Editing a minibinder against a Zn-ribbon domain-containing OB-fold protein

The target is a Zn-ribbon domain-containing OB-fold protein from Bacillaceae.

Target sequence: MAEETKIDYGIFQEAKEFWEGVERSEFFIQRCQDCGQYIFYPRAHCPHDMGSLNYERVSGNGRILTYSIVIRTGDPQFTNLTPFVAAVVKLEEGPTLYTRIDVEDPYSITFNQEVEVVFKEQEGRKIPLFKPVNHVS

Starting binder: GEEEYDEDYNIVRVNLEDGSSAYLESPADDDEEVFLDALKIALEADGVFDEEEFEEQKKFFYFFFRR

The two are predicted to dock like this:
Amino acid sequence: MAEETKIDYGIFQEAKEFWEGVERSEFFIQRCQDCGQYIFYPRAHCPHDMGSLNYERVSGNGRILTYSIVIRTGDPQFTNLTPFVAAVVKLEEGPTLYTRIDVEDPYSITFNQEVEVVFKEQEGRKIPLFKPVNHVS
Amino acid sequence: GEEEYDEDYNIVRVNLEDGSSAYLESPADDDEEVFLDALKIALEADGVFDEEEFEEQKKFFYFFFRR
């Protein structure tokens, strides 16, 4: 058997399929089997009705709900990333998630800007970031 | 332009709903990651910050970014 896992994706059982999907460059989020709402972050039960949650592959499309730009930091984990955009993205399916926006000019970001998930290698693992969608409409 | 000004401070720019922007400083040597501080600032500026929700999502994202 080939060793498949390169890095440990998490210690929460509820998050395992999310992290495994990220390694495959696939975006999975949970959906309640009772109310049909999509749920993020990964949980054991639906927060609305305690219903069962199953993962679905989704498009990874969303919009920037709010954001700020870290211009400078003394935090050694992030010093090489500045300037960067920290954002809350609202997915088409409804949930919000916390992420960074992968963009060359962080000052070009606007509220409600359409974004899509990208999977970027960082320190030996893939992580989900979001980038602006180029469209010609 | 190189900005190696204050290693003891984070500088975060937040856009406001009226189209203006503000610059905020936070100490760099607290236990919080600057990413989470920047998210909190954005949520507060947008008027939608909920501390209980933020603390729950922070637990998940600490895994994600800190390992």

All structures and binding outcomes here are computed predictions, and none comes from an experiment.

What happens when the binder's first strand takes asparagine 15 to phenylalanine and its first helix takes aspartate 46 to leucine?

The design is a better predicted binder and becomes the reference, the best so far, on which further edits are made. Asn15 hydrogen-bonds to target Tyr67, whereas Phe15 lies against target Tyr67, Ile69, Tyr107 and Phe111. Leu46 keeps the contact with target Thr66 and adds Leu65. Both edits plausibly cover more hydrophobic surface, though this round cannot divide the credit.

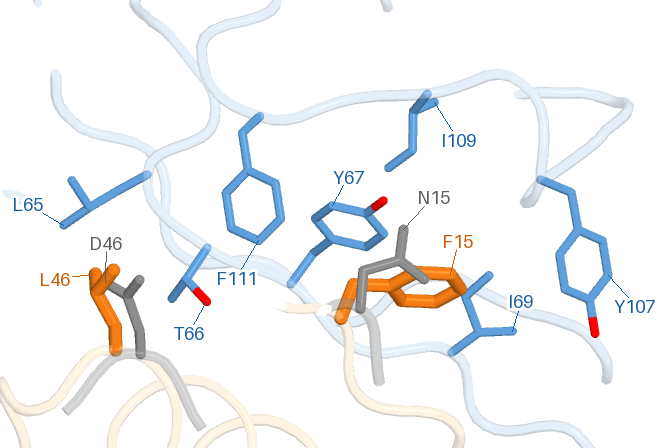
Asparagine 15 to phenylalanine and aspartate 46 to leucine, old side chains gray and new orange, with target Leu65, Thr66, Tyr67, Ile69 and Phe111 in blue. Here and below, any dashes link polar atoms that lie close in one sampled model; the discussion ignores those that don't recur across predictions.

How does the binder fare with phenylalanine 15 to valine and aspartate 31 to asparagine?

It ranks lower, so neither edit stays. Val15 still meets target Tyr67 and Phe111 but loses Ile69 and Tyr107, suggesting it is too short to span the patch. Binder position 31, in the first helix, has no lasting contact in either form.

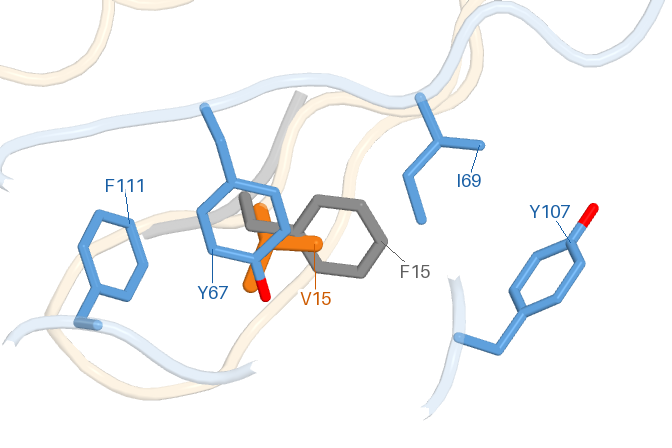
Phenylalanine 15 to valine, beside target Tyr67, Ile69, Tyr107 and Phe111.

What comes of tyrosine 5 to glutamine, glutamine 57 to isoleucine and phenylalanine 60 to methionine?

The set is predicted to diminish binding and is dropped. Binder loop residue 5 lets go of target Arg72. In the second helix, Ile57 cannot make glutamine's hydrogen bond to the backbone of target Tyr98, and Met60 loses the ring's contacts with target Phe18, Trp19 and Pro42. The binder also shifts on the target, which makes the cause harder to locate.

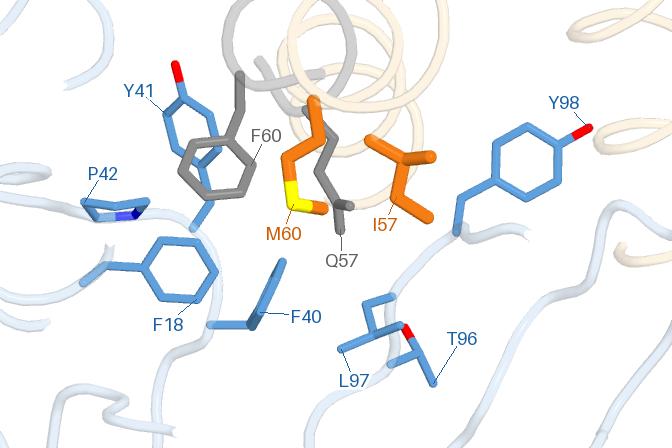
Phenylalanine 60 to methionine and glutamine 57 to isoleucine, with target Phe18, Phe40, Tyr41 and Tyr98.

What is the effect of asparagine 10 to glutamine, glutamate 32 to phenylalanine and alanine 42 to valine?

The result is a far poorer predicted binder, and the reference stands. Gln10 preserves the hydrogen bond to target Thr73, while Phe32 finds no steady partner. In the first helix, Val42 loses alanine's backbone hydrogen bond to target Thr66 and its contact with Tyr67. A branched side chain may fit badly this close to the target strand.

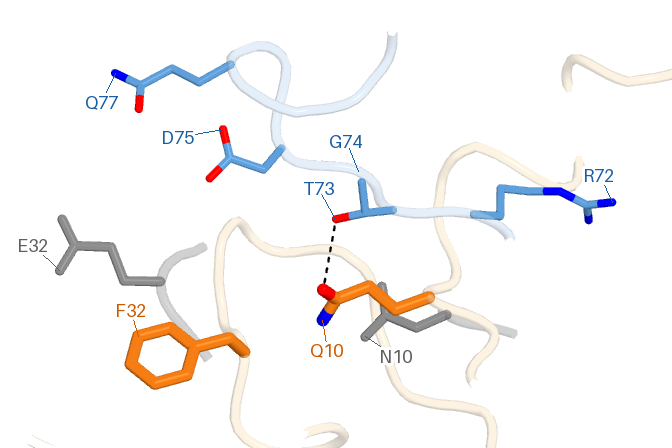
Asparagine 10 to glutamine and glutamate 32 to phenylalanine, near target Thr73, Gly74 and Asp75.

Where does phenylalanine 15 to valine, paired with phenylalanine 63 to isoleucine, leave the design?

It underperforms in silico and is set aside. Val15 again misses target Ile69 and Tyr107. In the second helix, Phe63 rests on target Phe12 and Trp19, while Ile63 only grazes Phe12 and Arg125. Losing either ring could contribute.

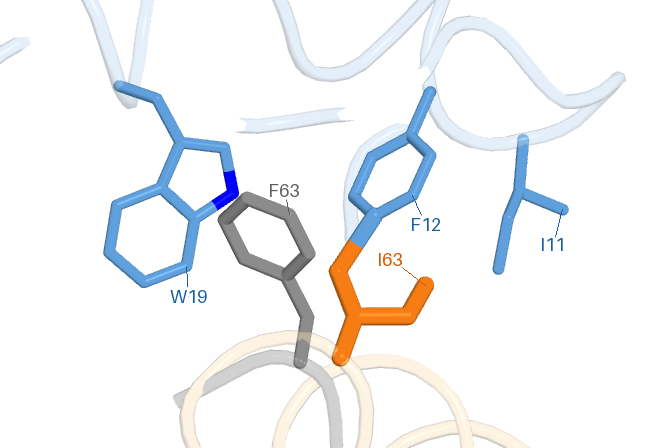
Phenylalanine 63 to isoleucine, with target Ile11, Phe12 and Trp19.

What about valine 34 to leucine, glutamine 57 to methionine and phenylalanine 63 to leucine?

Together they are predicted to be deleterious, and none is kept. Val34, in the first helix, touches target Val70, Thr73, Asp75 and Phe78, but Leu34 holds none of them. Leu63 stays against target Trp19. Met57, like isoleucine before it, lacks the hydrogen bond to target Tyr98, hinting that the glutamine amide matters.

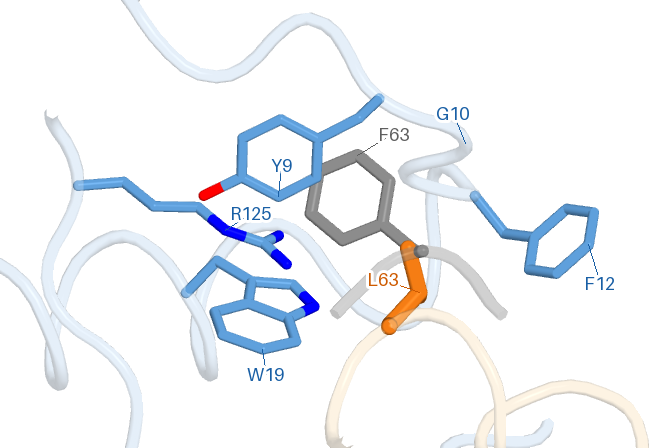
Phenylalanine 63 to leucine, with target Tyr9, Phe12 and Trp19.

How do glutamate 56 to leucine, phenylalanine 60 to tryptophan and arginine 66 to asparagine compare with the reference?

They rank lower and are discarded. Leu56 touches target Tyr41 as glutamate does, and Asn66 in the binder's tail gains hydrogen bonds to target Gln77 and Gln122. Trp60, however, trades target Phe18, Trp19 and Phe40 for Ala15 and Tyr41. The larger ring may not fit the aromatic cluster that phenylalanine occupies.

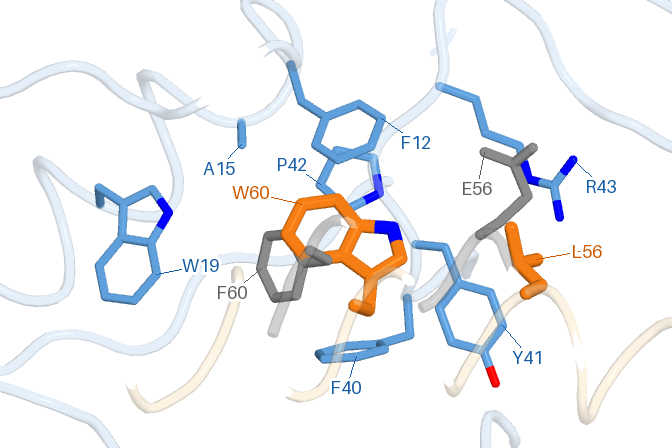
Phenylalanine 60 to tryptophan and glutamate 56 to leucine, with target Ala15, Trp19, Phe40, Tyr41 and Pro42.

What follows from isoleucine 11 to leucine and arginine 67 to methionine?

The pair is predicted to be neutral, leaving the reference in place. Binder strand residue 11 bonds to target Ile71 and Arg72 through its backbone, and leucine preserves both that pairing and the side-chain packing. Met67 gives up the tail's salt bridge to target Glu123, apparently at little cost here.

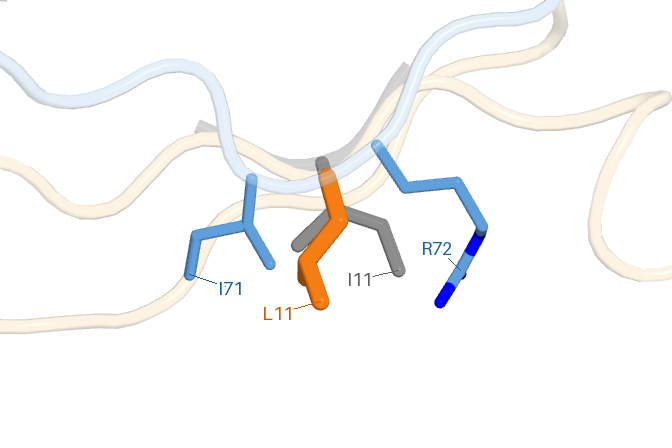
Isoleucine 11 to leucine, alongside target Ile71 and Arg72.

What does a round of asparagine 10 to serine, phenylalanine 15 to leucine and phenylalanine 35 to tyrosine give?

It gives a poorer predicted binder, which is not retained. Ser10 still hydrogen-bonds to target Thr73, but Leu15 falls short of target Ile69 and Tyr107, as valine does. In the first helix, Tyr35 keeps target Phe78 and gains Val70 while leaving Ala86, Thr99 and Arg100. Its hydroxyl may be awkward on this largely nonpolar surface.

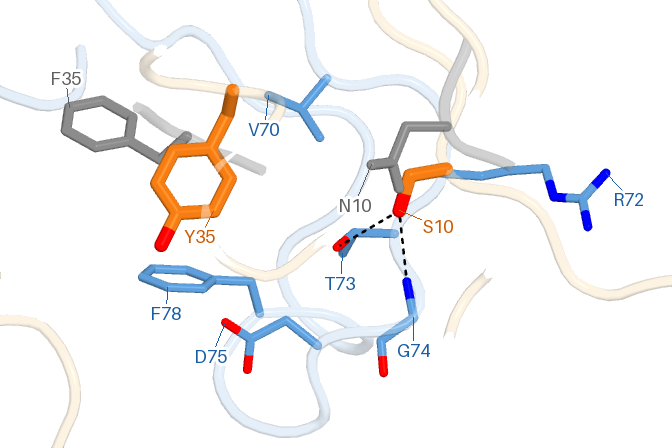
Phenylalanine 35 to tyrosine and asparagine 10 to serine, with the old binder overlaid on the new pose near target Val70, Thr73 and Phe78.

How does the design respond to leucine 16 to phenylalanine and aspartate 31 to serine?

Its rank is essentially unchanged, and the reference remains. Either side chain at binder strand position 16 merely brushes target Phe111. Ser31 gains a hydrogen bond to target Thr73, but binder Asn10 and Val34 stop packing against that residue, so the changes may offset each other.

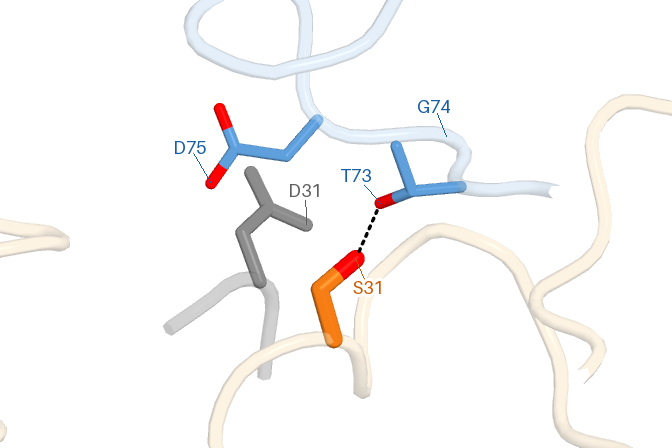
Aspartate 31 to serine, with the old binder overlaid on the new pose near target Thr73, Gly74 and Asp75.

What happens with phenylalanine 15 to asparagine and valine 34 to threonine?

Predicted binding diminishes, and both edits are dropped. Restoring Asn15 forfeits target Ile69 and Tyr107, like the other replacements for this ring. Thr34 resembles valine in shape but is more polar, and it makes no persistent contact with the target.

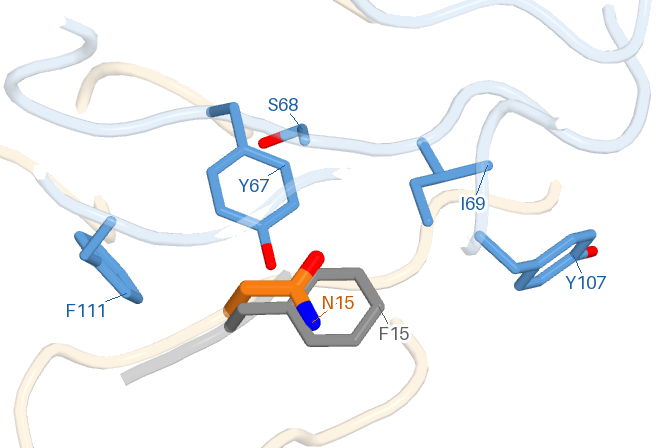
Phenylalanine 15 to asparagine, beside target Tyr67, Ile69, Tyr107 and Phe111.

Where do alanine 38 to glutamine, phenylalanine 64 to methionine and arginine 67 to tyrosine place the binder?

It ranks below the reference, which carries on. In the first helix, Gln38 loses alanine's backbone hydrogen bond to target Ser68, perhaps because a longer side chain prevents a close approach. Met64, in the second helix, retains target Trp19 and Pro128 and adds Phe18. Uncharged Tyr67 cannot form the salt bridge to target Glu123.

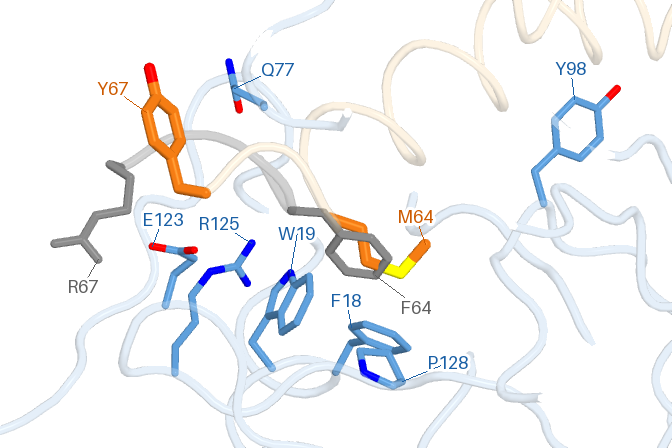
Phenylalanine 64 to methionine and arginine 67 to tyrosine, with target Phe18, Trp19, Glu123 and Pro128.

What results from aspartate 31 to serine with phenylalanine 63 to leucine?

The design performs about as well in silico, and the reference is unchanged. Neither Asp31 nor Ser31 engages the target steadily in this comparison. Leu63 loses the ring's packing against target Phe12 and Trp19, while its backbone gains a hydrogen bond to target Arg125, which may compensate.

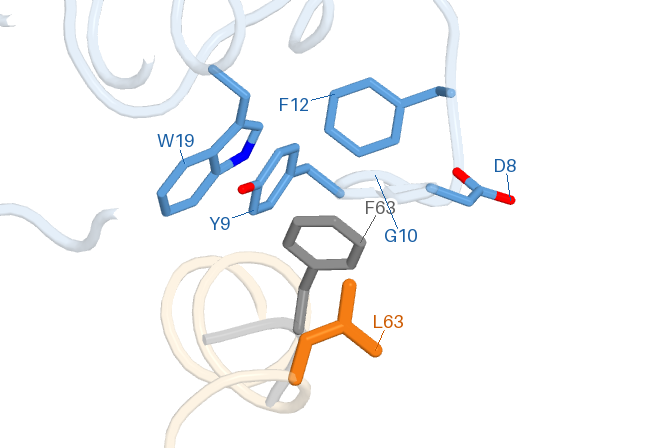
Phenylalanine 63 to leucine, near target Tyr9, Phe12 and Trp19.

How do phenylalanine 35 to isoleucine, alanine 42 to serine and phenylalanine 65 to isoleucine fare?

They are predicted to boost binding, and all three enter the reference. Ile35 leaves the ring's former partners to settle on target Val70. Ser42 stays small and offers a hydroxyl, hydrogen-bonding to target Thr66. At the end of the second helix, Ile65 keeps target Phe78 and adds Phe84. The helices may seat better as a result, but no single edit can claim the gain.

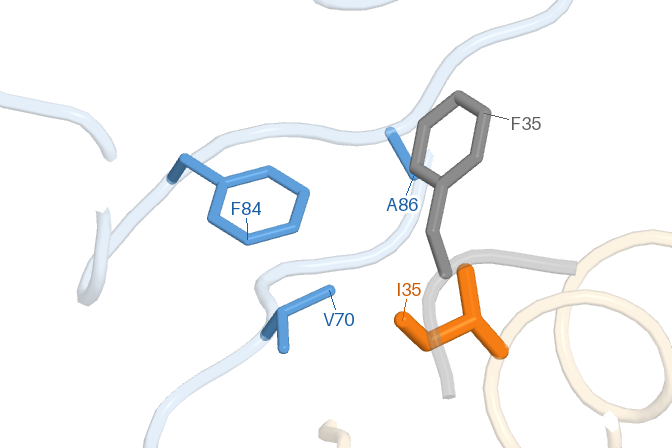
Phenylalanine 35 to isoleucine, with the old binder overlaid on the new pose near target Val70, Phe84 and Ala86.

What is the outcome of valine 12 to alanine and glutamate 52 to tyrosine?

This pair underperforms the new reference in silico and is left behind. Val12, on the first strand, sits against target Val70, which alanine hardly reaches. Position 52 in the second helix only skims target Tyr41 and Arg43 either way, so the lost hydrophobic contact is the likelier cause.

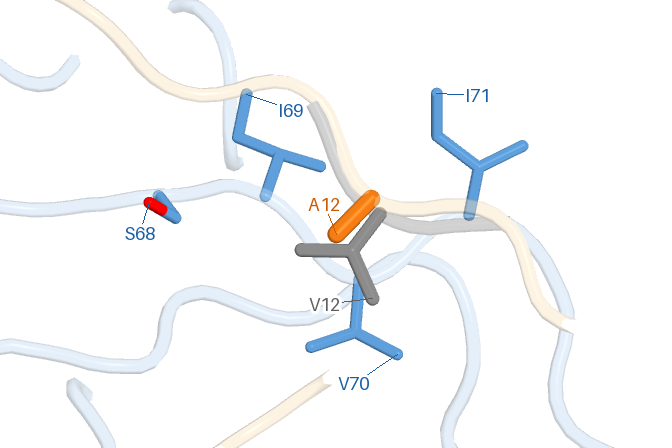
Valine 12 to alanine, facing target Ile69, Val70 and Ile71.

What do aspartate 6 to proline and phenylalanine 54 to methionine do?

They yield a better predicted binder, which becomes the reference. Pro6 makes only glancing contact with target Arg72, though it may stiffen its loop. Met54, in the second helix, leans on target Tyr98 as phenylalanine does. These local contacts do not explain the gain. Elsewhere, binder Glu17 and Asp31 gain hydrogen bonds to target Asn112 and Asp75 respectively, and binder Leu36 reaches target Tyr98.

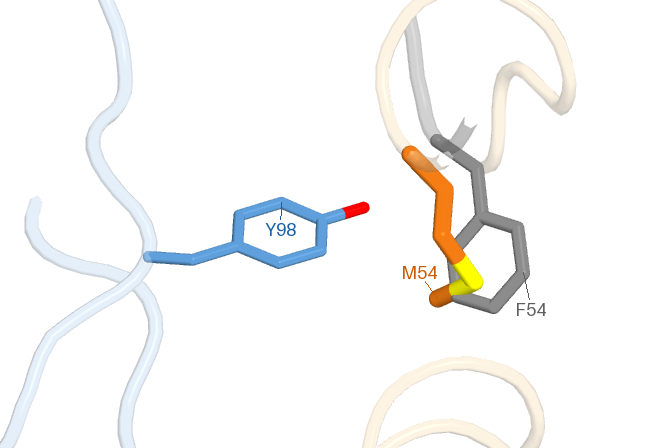
Phenylalanine 54 to methionine, next to target Tyr98.

What do aspartate 31 to serine and phenylalanine 63 to leucine do to this reference?

The design ranks far lower and is rejected. In the reference, Asp31 now bonds to the backbone of target Asp75, despite their like charges, and touches Phe78. Ser31 scarcely reaches either. Leu63 keeps target Trp19 but loses Arg125. The same pair is neutral in an earlier round, so its cost seems to depend on contacts that have formed since.

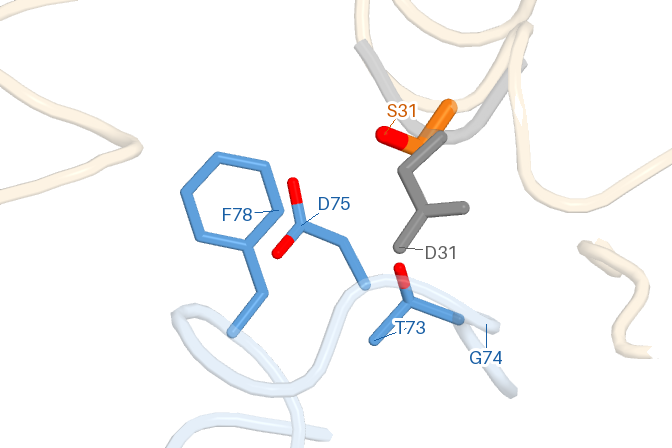
Aspartate 31 to serine, with target Thr73, Asp75 and Phe78.

How does the binder fare with alanine 38 to glutamine and arginine 67 to asparagine?

The edits are predicted to be strongly deleterious, and neither is adopted. Gln38 loses alanine's light touch on target Ser68. Arg67 by now has a backbone hydrogen bond with target Gln77, packing against Asn80 and a salt bridge to Glu123, all of which Asn67 lacks. Releasing the tail and crowding the first helix could both contribute.

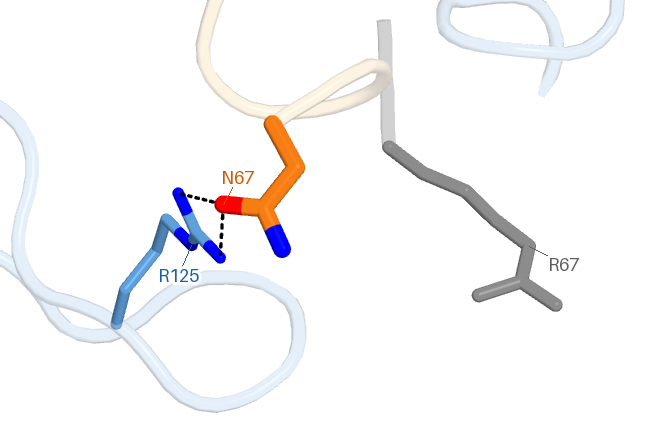
Arginine 67 to asparagine, with the old binder overlaid on the new pose near target Arg125.

The best design overall carries Pro6, Phe15, Ile35, Ser42, Leu46, Met54 and Ile65. It ranks far higher than the start, and its interface is predicted with confidence.

Final binder: GEEEYPEDYNIVRVFLEDGSSAYLESPADDDEEVILDALKISLEALGVFDEEEMEEQKKFFYFFIRR

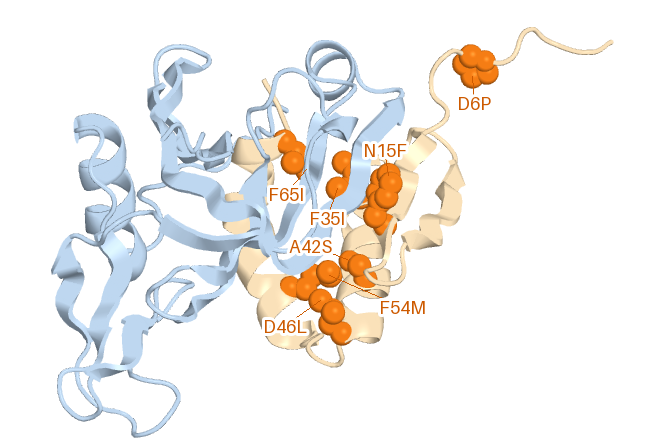
The whole final complex, with the target pale blue, the binder pale orange and side chains that differ from the start as orange spheres.

What does this target want from a binder?

The predictions favor a binder strand that pairs through the backbones of residues 11, 13 and 15 with the target strand from Tyr67 to Arg72. Isoleucine or leucine serves at 11, Val12 covers target Val70, and Phe15 spans target Tyr67, Ile69 and Phe111. On the first helix they favor aliphatic side chains at 35, 39, 43 and 46, with small residues at 38 and 42.

On the second helix they favor Gln57 for bonding to the target backbone, Phe60 among target Phe18, Trp19 and Phe40, and hydrophobic residues at 54, 64 and 65. Binder Asp31, Phe63 and Arg67 look replaceable earlier but appear worth keeping in the final design.

The predictions disfavor smaller residues at binder positions 12 and 15, glutamine at 38, valine at 42, nonpolar residues at 57, and methionine or tryptophan at 60. Because every round combines edits, each of these preferences is an inference.